Side-chain edits in an antibody Fv designed against a Pseudomonas peptidase inhibitor I78 family protein

Target sequence: MREDDPARFGPFSLTRKISMTNEEVLQTLAHLVGTRYVPELKGTICALTGRTRVVGPNEMSTRDYDAERIQIKADADLMIQSFAFN

Starting Fv, heavy and light variable domains: VH: QVQLQQSGPRLVRPSQTLSLTCAISGDSVSSSNSMWSWIRQSPSRGLEWLGRTFYQSLWLNDYAVSVKSRITVNPDTSRNQFTLQLNSVTPEDTALYYCARNINKGNSLRPGFDYWGQGTLVTVSS VL: QSALTQPASVSGSPGQSITISCTGTSSEFGGDLEVSWYQQHPDKAPKVLLYEVSKRASGVSSRFSGSKSGNTASLTISGLQAEDQADYHCSSLDILGRWVFGGGTKLTVL

Modelled complex:
Amino acid sequence: MREDDPARFGPFSLTRKISMTNEEVLQTLAHLVGTRYVPELKGTICALTGRTRVVGPNEMSTRDYDAERIQIKADADLMIQSFAFN
Amino acid sequence: QVQLQQSGPRLVRPSQTLSLTCAISGDSVSSSNSMWSWIRQSPSRGLEWLGRTFYQSLWLNDYAVSVKSRITVNPDTSRNQFTLQLNSVTPEDTALYYCARNINKGNSLRPGFDYWGQGTLVTVSS
Amino acid sequence: QSALTQPASVSGSPGQSITISCTGTSSEFGGDLEVSWYQQHPDKAPKVLLYEVSKRASGVSSRFSGSKSGNTASLTISGLQAEDQADYHCSSLDILGRWVFGGGTKLTVL
């Protein structure tokens, strides 16, 4: 991969990437706790948080670890209980 | 059995901060299944949800748009209570204020606002 | 002001059935199952009667039932009794995850 790319040092300048922390994501999504999950919500969560990987409550995720991937946790009635990162 | 006991001043002058406290017994303010709200009631607006605080790996807040710029709801884990602060009050903030619990458990045990405080009538007047 | 519309008052005689409506928009009903009903006697805090449209809270008589069709939820009280005289409030979570309430209905038992 290009983790050593010129964007870190070169004339394209380092864009200071101010991505949300996971704690800021949890606060941004706090209003969804206790609401019913619908699949359209994944796009809304991406837009609100800037995250690209969001997994719904009954979806399989890949086995890879991704500290920025949002996992939506819901009960059997699809009521959102919490959000996790994995 | 859960009980919510409110306290705080009943008269507040315009432009000052309204502060109320809700003491909890029979539950923990930091319980991850419980969410703690303030709701007010007035003849002109009826019941109006103001905001909540709850703990899920950190303390989280969610506030009604109408008061979001002026409200803070804070837990106090050492005293097992939570507070309302509403800044810059006007006579339109005169209301009967309630604290209430909302629970979010799996297996469909979500009985709405199942426990309420006794209510505190707050008058905003010079 | 109130997001959900309820009739201001309703009356009935002992033994009759009455129904209180609660109407909103689709945005005010953020989900099909997020309706609660509260009973409030004078000078008392509200008490939850029904949640998730039709589930009765603990200790609530089976005389209280609820339903929802489209954007209208209904509370039905059968076998009306004098102690049912109270204010009744509906509530829902709106599409933004915020609790909204109806304006309340005063039930008079004649």

The site on the target comprised a helical stretch (E23 to H31), the following loop (V33 to R36) and a region of strands and loop (D75 to S82). In the starting design, heavy CDR-H2 lay along the helix, heavy CDR-H3 met the strand region, and light CDR-L1 contacted target R36. Antibody residues are labelled heavy or light and numbered sequentially along each chain. All structures and outcomes described here were computed predictions, plausible but not verified by measurement. Each candidate was made from, and compared with, the incumbent, meaning the best design up to that point.

(1) For the candidate with heavy G106→S and light E34→M, predicted affinity was similar to that of the starting design, which remained the incumbent. Serine at heavy 106 only grazed target D75 and Q81, as glycine had. Methionine at light 34 kept the packing against target M79 but gave up the salt bridge to target R36, suggesting that this charge pair was dispensable, at least in this combination.

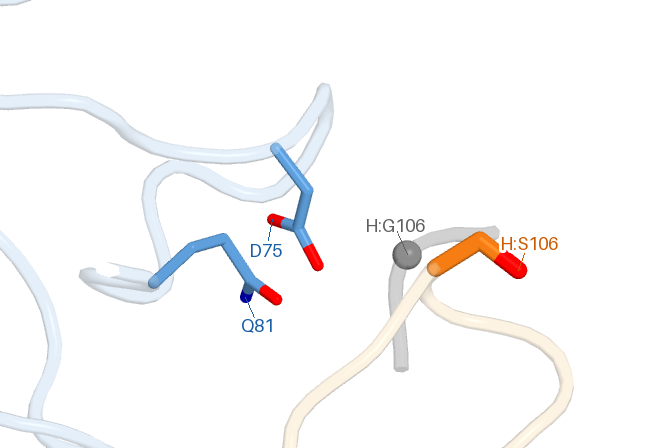
Heavy G106→S near target D75 and Q81, with the old side chain in gray, the new one in orange and target residues in blue. The close-ups each come from a single predicted structure, whose polar contacts are dashed; the description keeps to bonds found in a majority of the models.

(2) The heavy F54→V, heavy G106→D candidate was predicted to perform far worse than the incumbent. Heavy F54 had rested against target A30 and V33, whereas the smaller valine held no steady contact. The Fv adopted a different pose, in which heavy 106 brushed target R63 instead of D75 and Q81. Lost hydrophobic packing or an acid introduced near target D75 could each have been responsible.

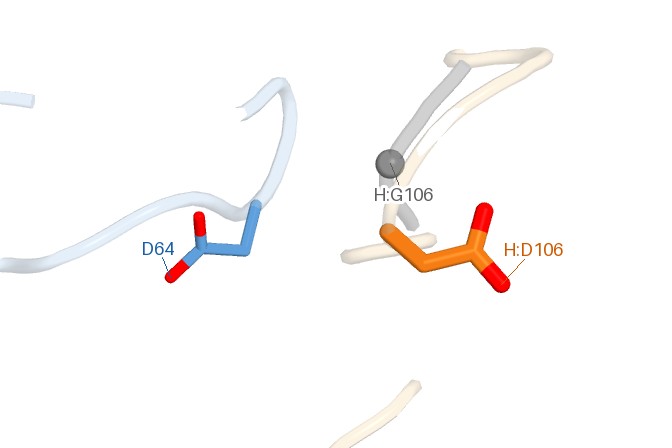
Heavy G106→D near target D64, with the earlier Fv superimposed on the new pose.

(3) The pairing of light E52→D and light G97→D was of interest because it severely impaired predicted binding. Light E52 had sat near the like-charged target D77, and light G97 had lightly touched target H31 and T35. The candidate could not be placed reliably, so its contacts were unknown. The first edit retained the negative charge, and the second may have crowded the interface or strained a loop suited to glycine.

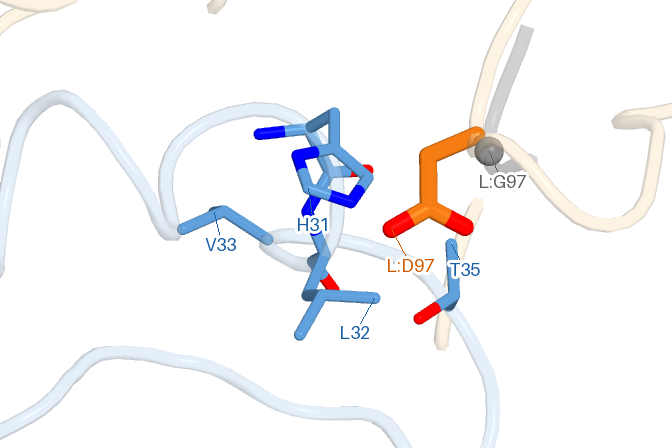
Light G97→D overlaid on the incumbent's pose, with target H31, L32, V33 and T35.

(4) With heavy L58→E and light E34→D, predicted binding went down sharply. No dependable pose emerged. Heavy L58 had packed against target E23 and L26, so glutamate would have placed a negative charge beside an acid and a hydrophobic side chain. The shorter aspartate at light 34 might also have reached target R36 and M79 less well, although candidate 1 had tolerated losing the salt bridge there.

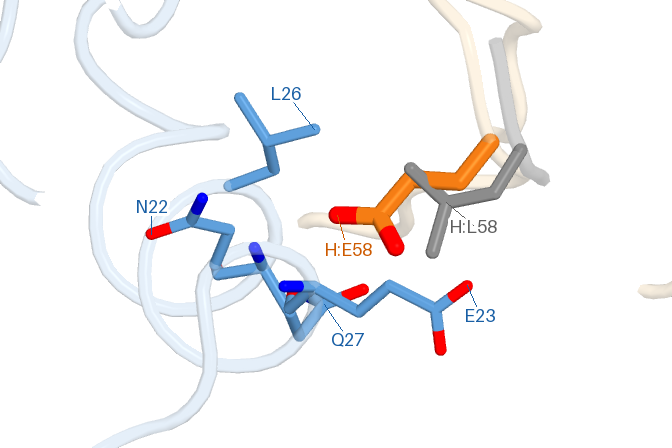
Heavy L58→E overlaid on the incumbent's pose, with target N22, E23, L26 and Q27.

(5) For heavy L60→F with light L96→T, computed affinity was far lower than the incumbent's. Heavy L60 had fitted against L26, Q27 and A30 on the target helix, while light L96 had only skimmed target H31. The new binding geometry was uncertain. A rigid aromatic ring may have been too bulky for the helix surface, but the two edits were not separated.

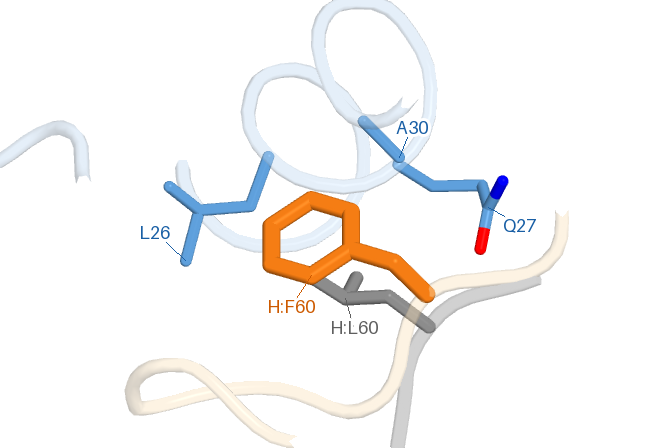
Heavy L60→F overlaid on the incumbent's pose, with target L26, Q27 and A30.

(6) The heavy N107→G, heavy R110→Y candidate performed worse than the incumbent in the predictions. Heavy 107 stayed in marginal contact with target D75. Tyrosine at heavy 110 preserved the packing against target M79 but, being neutral, lost arginine's salt bridges to target D75 and D77. That loss probably outweighed a new hydrogen bond from light E34 to the backbone of target R36.

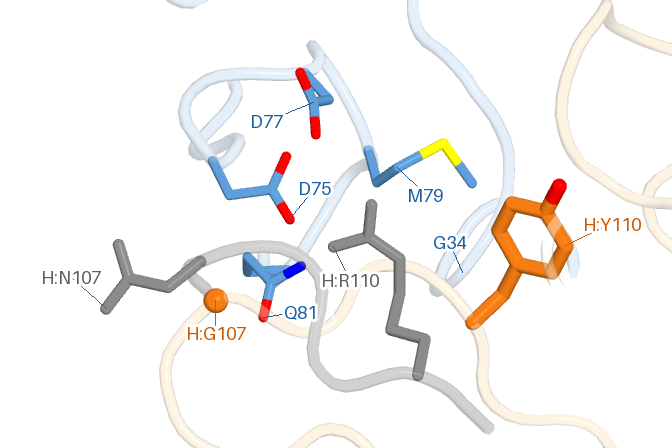
Heavy R110→Y and heavy N107→G, with target G34, D75, D77, M79 and Q81.

(7) Heavy L60→T with light L93→T merited attention because it greatly weakened modelled binding. No trustworthy pose was obtained. Light L93 had made only glancing contact with target G34 and T35, whereas a short, polar threonine at heavy 60 would probably have covered target L26, Q27 and A30 poorly. Both a larger and a smaller replacement for heavy L60 had now fared badly, though each came with a second edit.

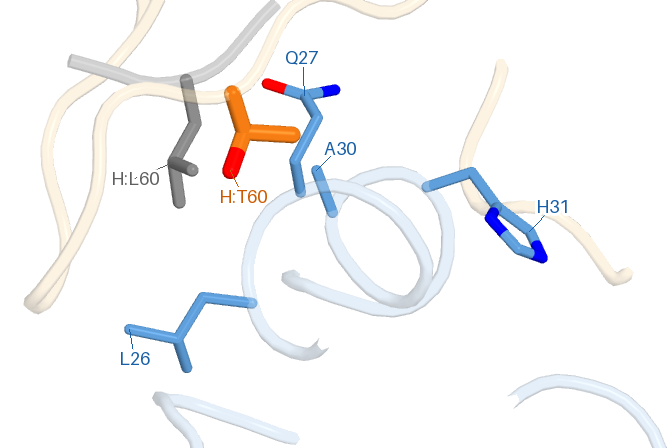
Heavy L60→T overlaid on the incumbent's pose, with target L26, Q27, A30 and H31.

(8) With heavy L58→K and heavy N104→I, expected binding fell steeply. The Fv could not be positioned with confidence. Heavy N104 had formed hydrogen bonds to target Q81 and the backbone of target I80, which an isoleucine side chain could not supply. Lysine at heavy 58 might have paired with target E23, but its charge may have been ill suited to packing against target L26.

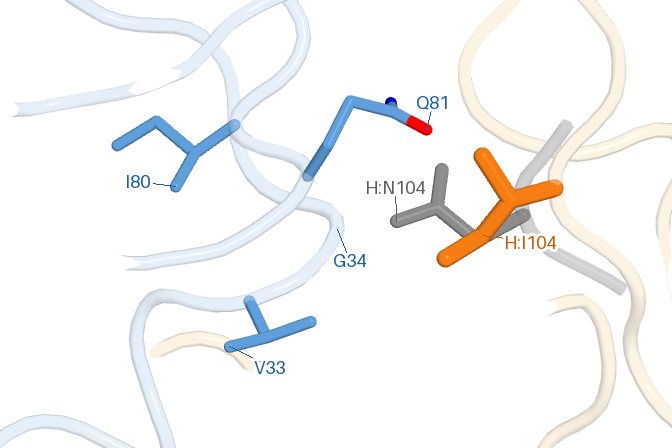
Heavy N104→I overlaid on the incumbent's pose, with target V33, G34, I80 and Q81.

(9) For heavy Q56→I with heavy G106→Q, predicted affinity was far lower than the incumbent's. Isoleucine still packed against target S82 but lacked the original glutamine's hydrogen bond to the backbone of target Q81. Heavy 106 remained at the fringe of target D75 and Q81. The pose shifted, and heavy R110 lost its salt bridge to target D77. The missing hydrogen bond may have helped align the Fv, or added bulk at heavy 106 may have disturbed CDR-H3.

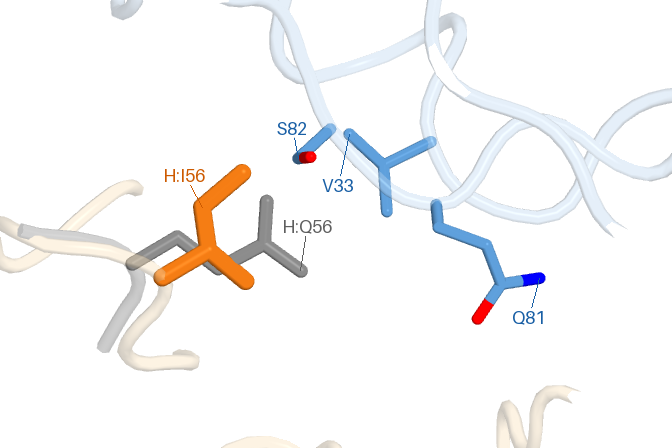
Heavy Q56→I, with target V33, Q81 and S82.

(10) The heavy S31→A, heavy L58→M candidate was predicted to perform better than the incumbent and replaced it. Heavy 31, in CDR-H1, had no stable target contact before or after. Methionine at heavy 58 packed against target E23 and L26, as leucine had. Its flexible, unbranched, uncharged side chain may have fitted the helix more closely, but the unchanged contacts did not reveal which edit helped.

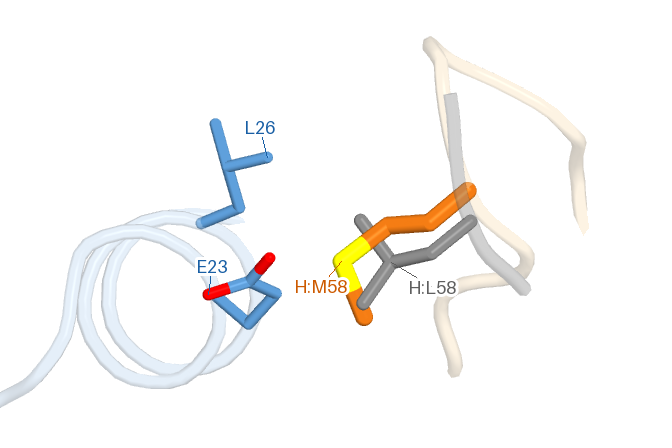
Heavy L58→M, with target E23 and L26.

(11) Heavy M35→L with light L93→Q was of interest because it improved predicted binding, and both edits were carried forward. Heavy 35, in CDR-H1, lost a faint contact with target V33. Glutamine at light 93, in CDR-L3, grazed target G34 and T35 just as leucine had. These contacts did not explain the gain.

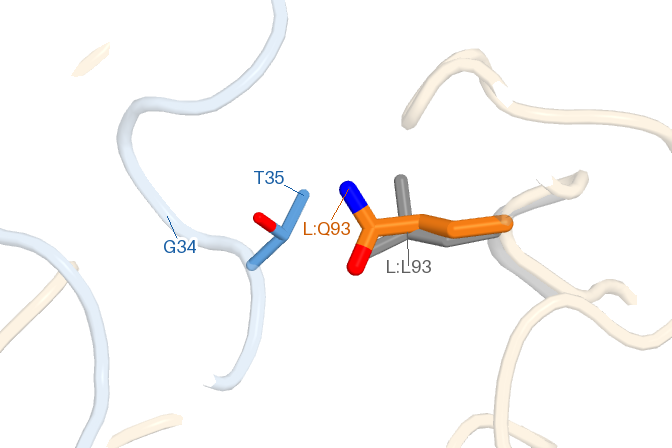
Light L93→Q, with target G34 and T35.

(12) With heavy R52→W and light L96→S, computed binding dropped far below the incumbent's. No reliable pose was found. Heavy R52 had donated hydrogen bonds to the backbone of target A30 and V33, an arrangement that tryptophan's rigid ring and single donor were unlikely to reproduce. Light L96 had scarcely reached target H31, but both candidates that altered it fared poorly, so it could not be discounted.

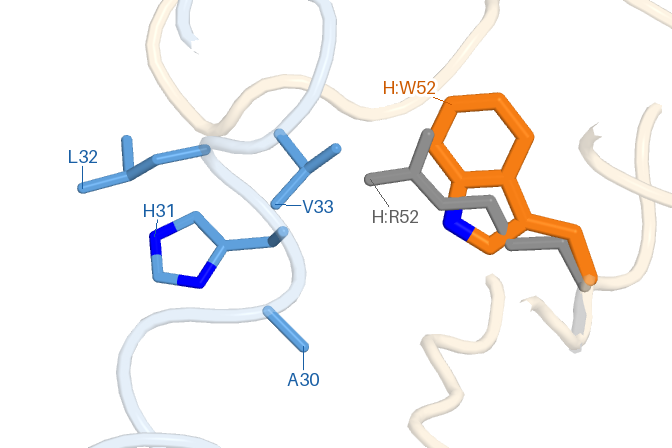
Heavy R52→W, with target A30, H31, L32 and V33.

(13) For heavy N104→F with heavy N107→T, modelled affinity was lower than the incumbent's. Heavy N104 had packed against target G34 and hydrogen-bonded to target Q81 and the I80 backbone. Phenylalanine lay against target V33, G34 and Q81 but made neither bond, and heavy 107 lost a slight contact with target D77. Broader packing apparently did not compensate for the lost polar interactions.

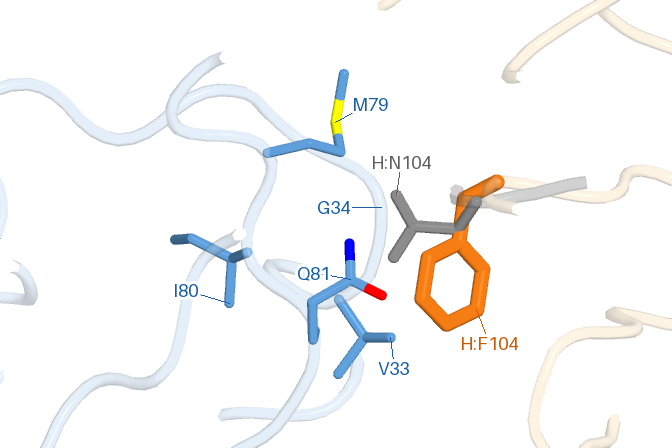
Heavy N104→F, with target V33, G34, M79, I80 and Q81.

(14) The heavy R52→F, heavy M58→Y candidate was predicted to perform far worse than the incumbent. Its placement on the target was unresolved. Phenylalanine had no side-chain donor for the backbone of target A30 and V33, and tyrosine may have been too bulky where methionine had met target E23 and L26. Either change could have caused the decline.

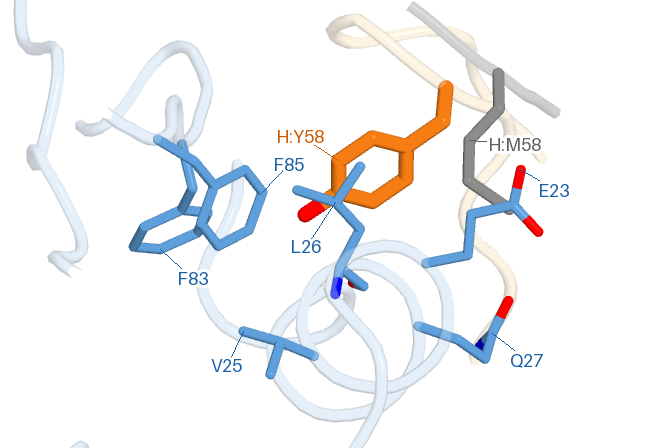
Heavy M58→Y overlaid on the incumbent's pose, with nearby target residues including E23, L26 and Q27.

(15) Heavy N61→F with heavy N102→Q merited attention because it strengthened predicted binding, making this candidate the incumbent. Heavy 61 kept its hydrogen bond to target Q27, which used the antibody backbone and so did not require asparagine. Heavy 102, previously without a steady contact, now just reached target G34, and light R98 gained packing against target H31. The benefit may have been indirect and could not be assigned to either edit.

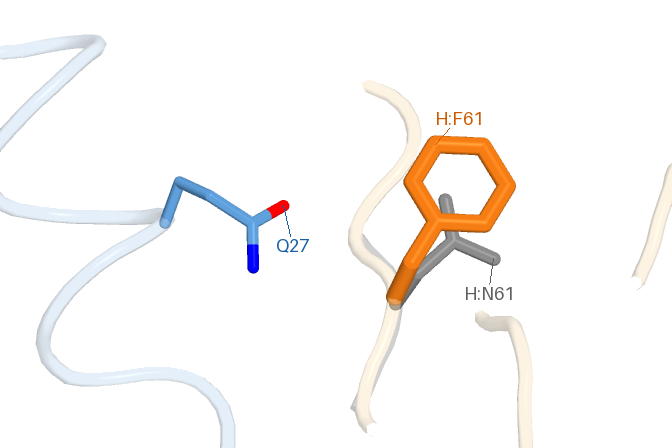
Heavy N61→F, with target Q27.

Candidate 15 was the best design overall and was predicted to bind far better than the start, with a confidently modelled interface. It carried heavy S31→A, M35→L, L58→M, N61→F and N102→Q, together with light L93→Q.

Final Fv sequence: VH: QVQLQQSGPRLVRPSQTLSLTCAISGDSVSASNSLWSWIRQSPSRGLEWLGRTFYQSMWLFDYAVSVKSRITVNPDTSRNQFTLQLNSVTPEDTALYYCARQINKGNSLRPGFDYWGQGTLVTVSS VL: QSALTQPASVSGSPGQSITISCTGTSSEFGGDLEVSWYQQHPDKAPKVLLYEVSKRASGVSSRFSGSKSGNTASLTISGLQAEDQADYHCSSQDILGRWVFGGGTKLTVL

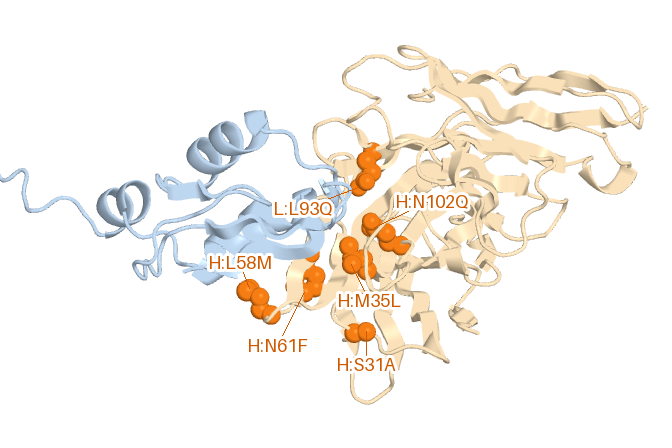
The final complex, with the target in pale blue, the Fv in pale orange and side chains that differ from the start as orange spheres.

Because edits came in pairs, preferences at single positions remained inferences. Along the target helix and adjoining loop, the predictions favored a largely nonpolar CDR-H2 surface: methionine at heavy 58 against target E23 and L26, leucine at heavy 60 against target L26 and Q27, and phenylalanine at heavy 54 against target A30 and V33. They also favored side chains able to hydrogen-bond to the target backbone, namely heavy R52 (to target A30 and V33) and heavy Q56 (to target Q81). Heavy 61 held target Q27 through its own backbone, while heavy D62 and light R98 packed against target H31.

Across the site, the predictions favored a positive charge at heavy 110, opposite target D75 and D77. Asparagine was preferred to hydrophobic residues at heavy 104, although in the final complex the other main CDR-H3 contacts came from heavy S108 (target D75) and heavy L109 (target G34 and Q81). Light L33 and E34 met target R36, though that salt bridge appeared replaceable. The predictions disfavored aromatic residues at heavy 52, charged or aromatic residues at heavy 58, a small side chain at heavy 54, a bulkier or more polar one at heavy 60, and loss of the polar groups at heavy 56 and 104 or the charge at heavy 110.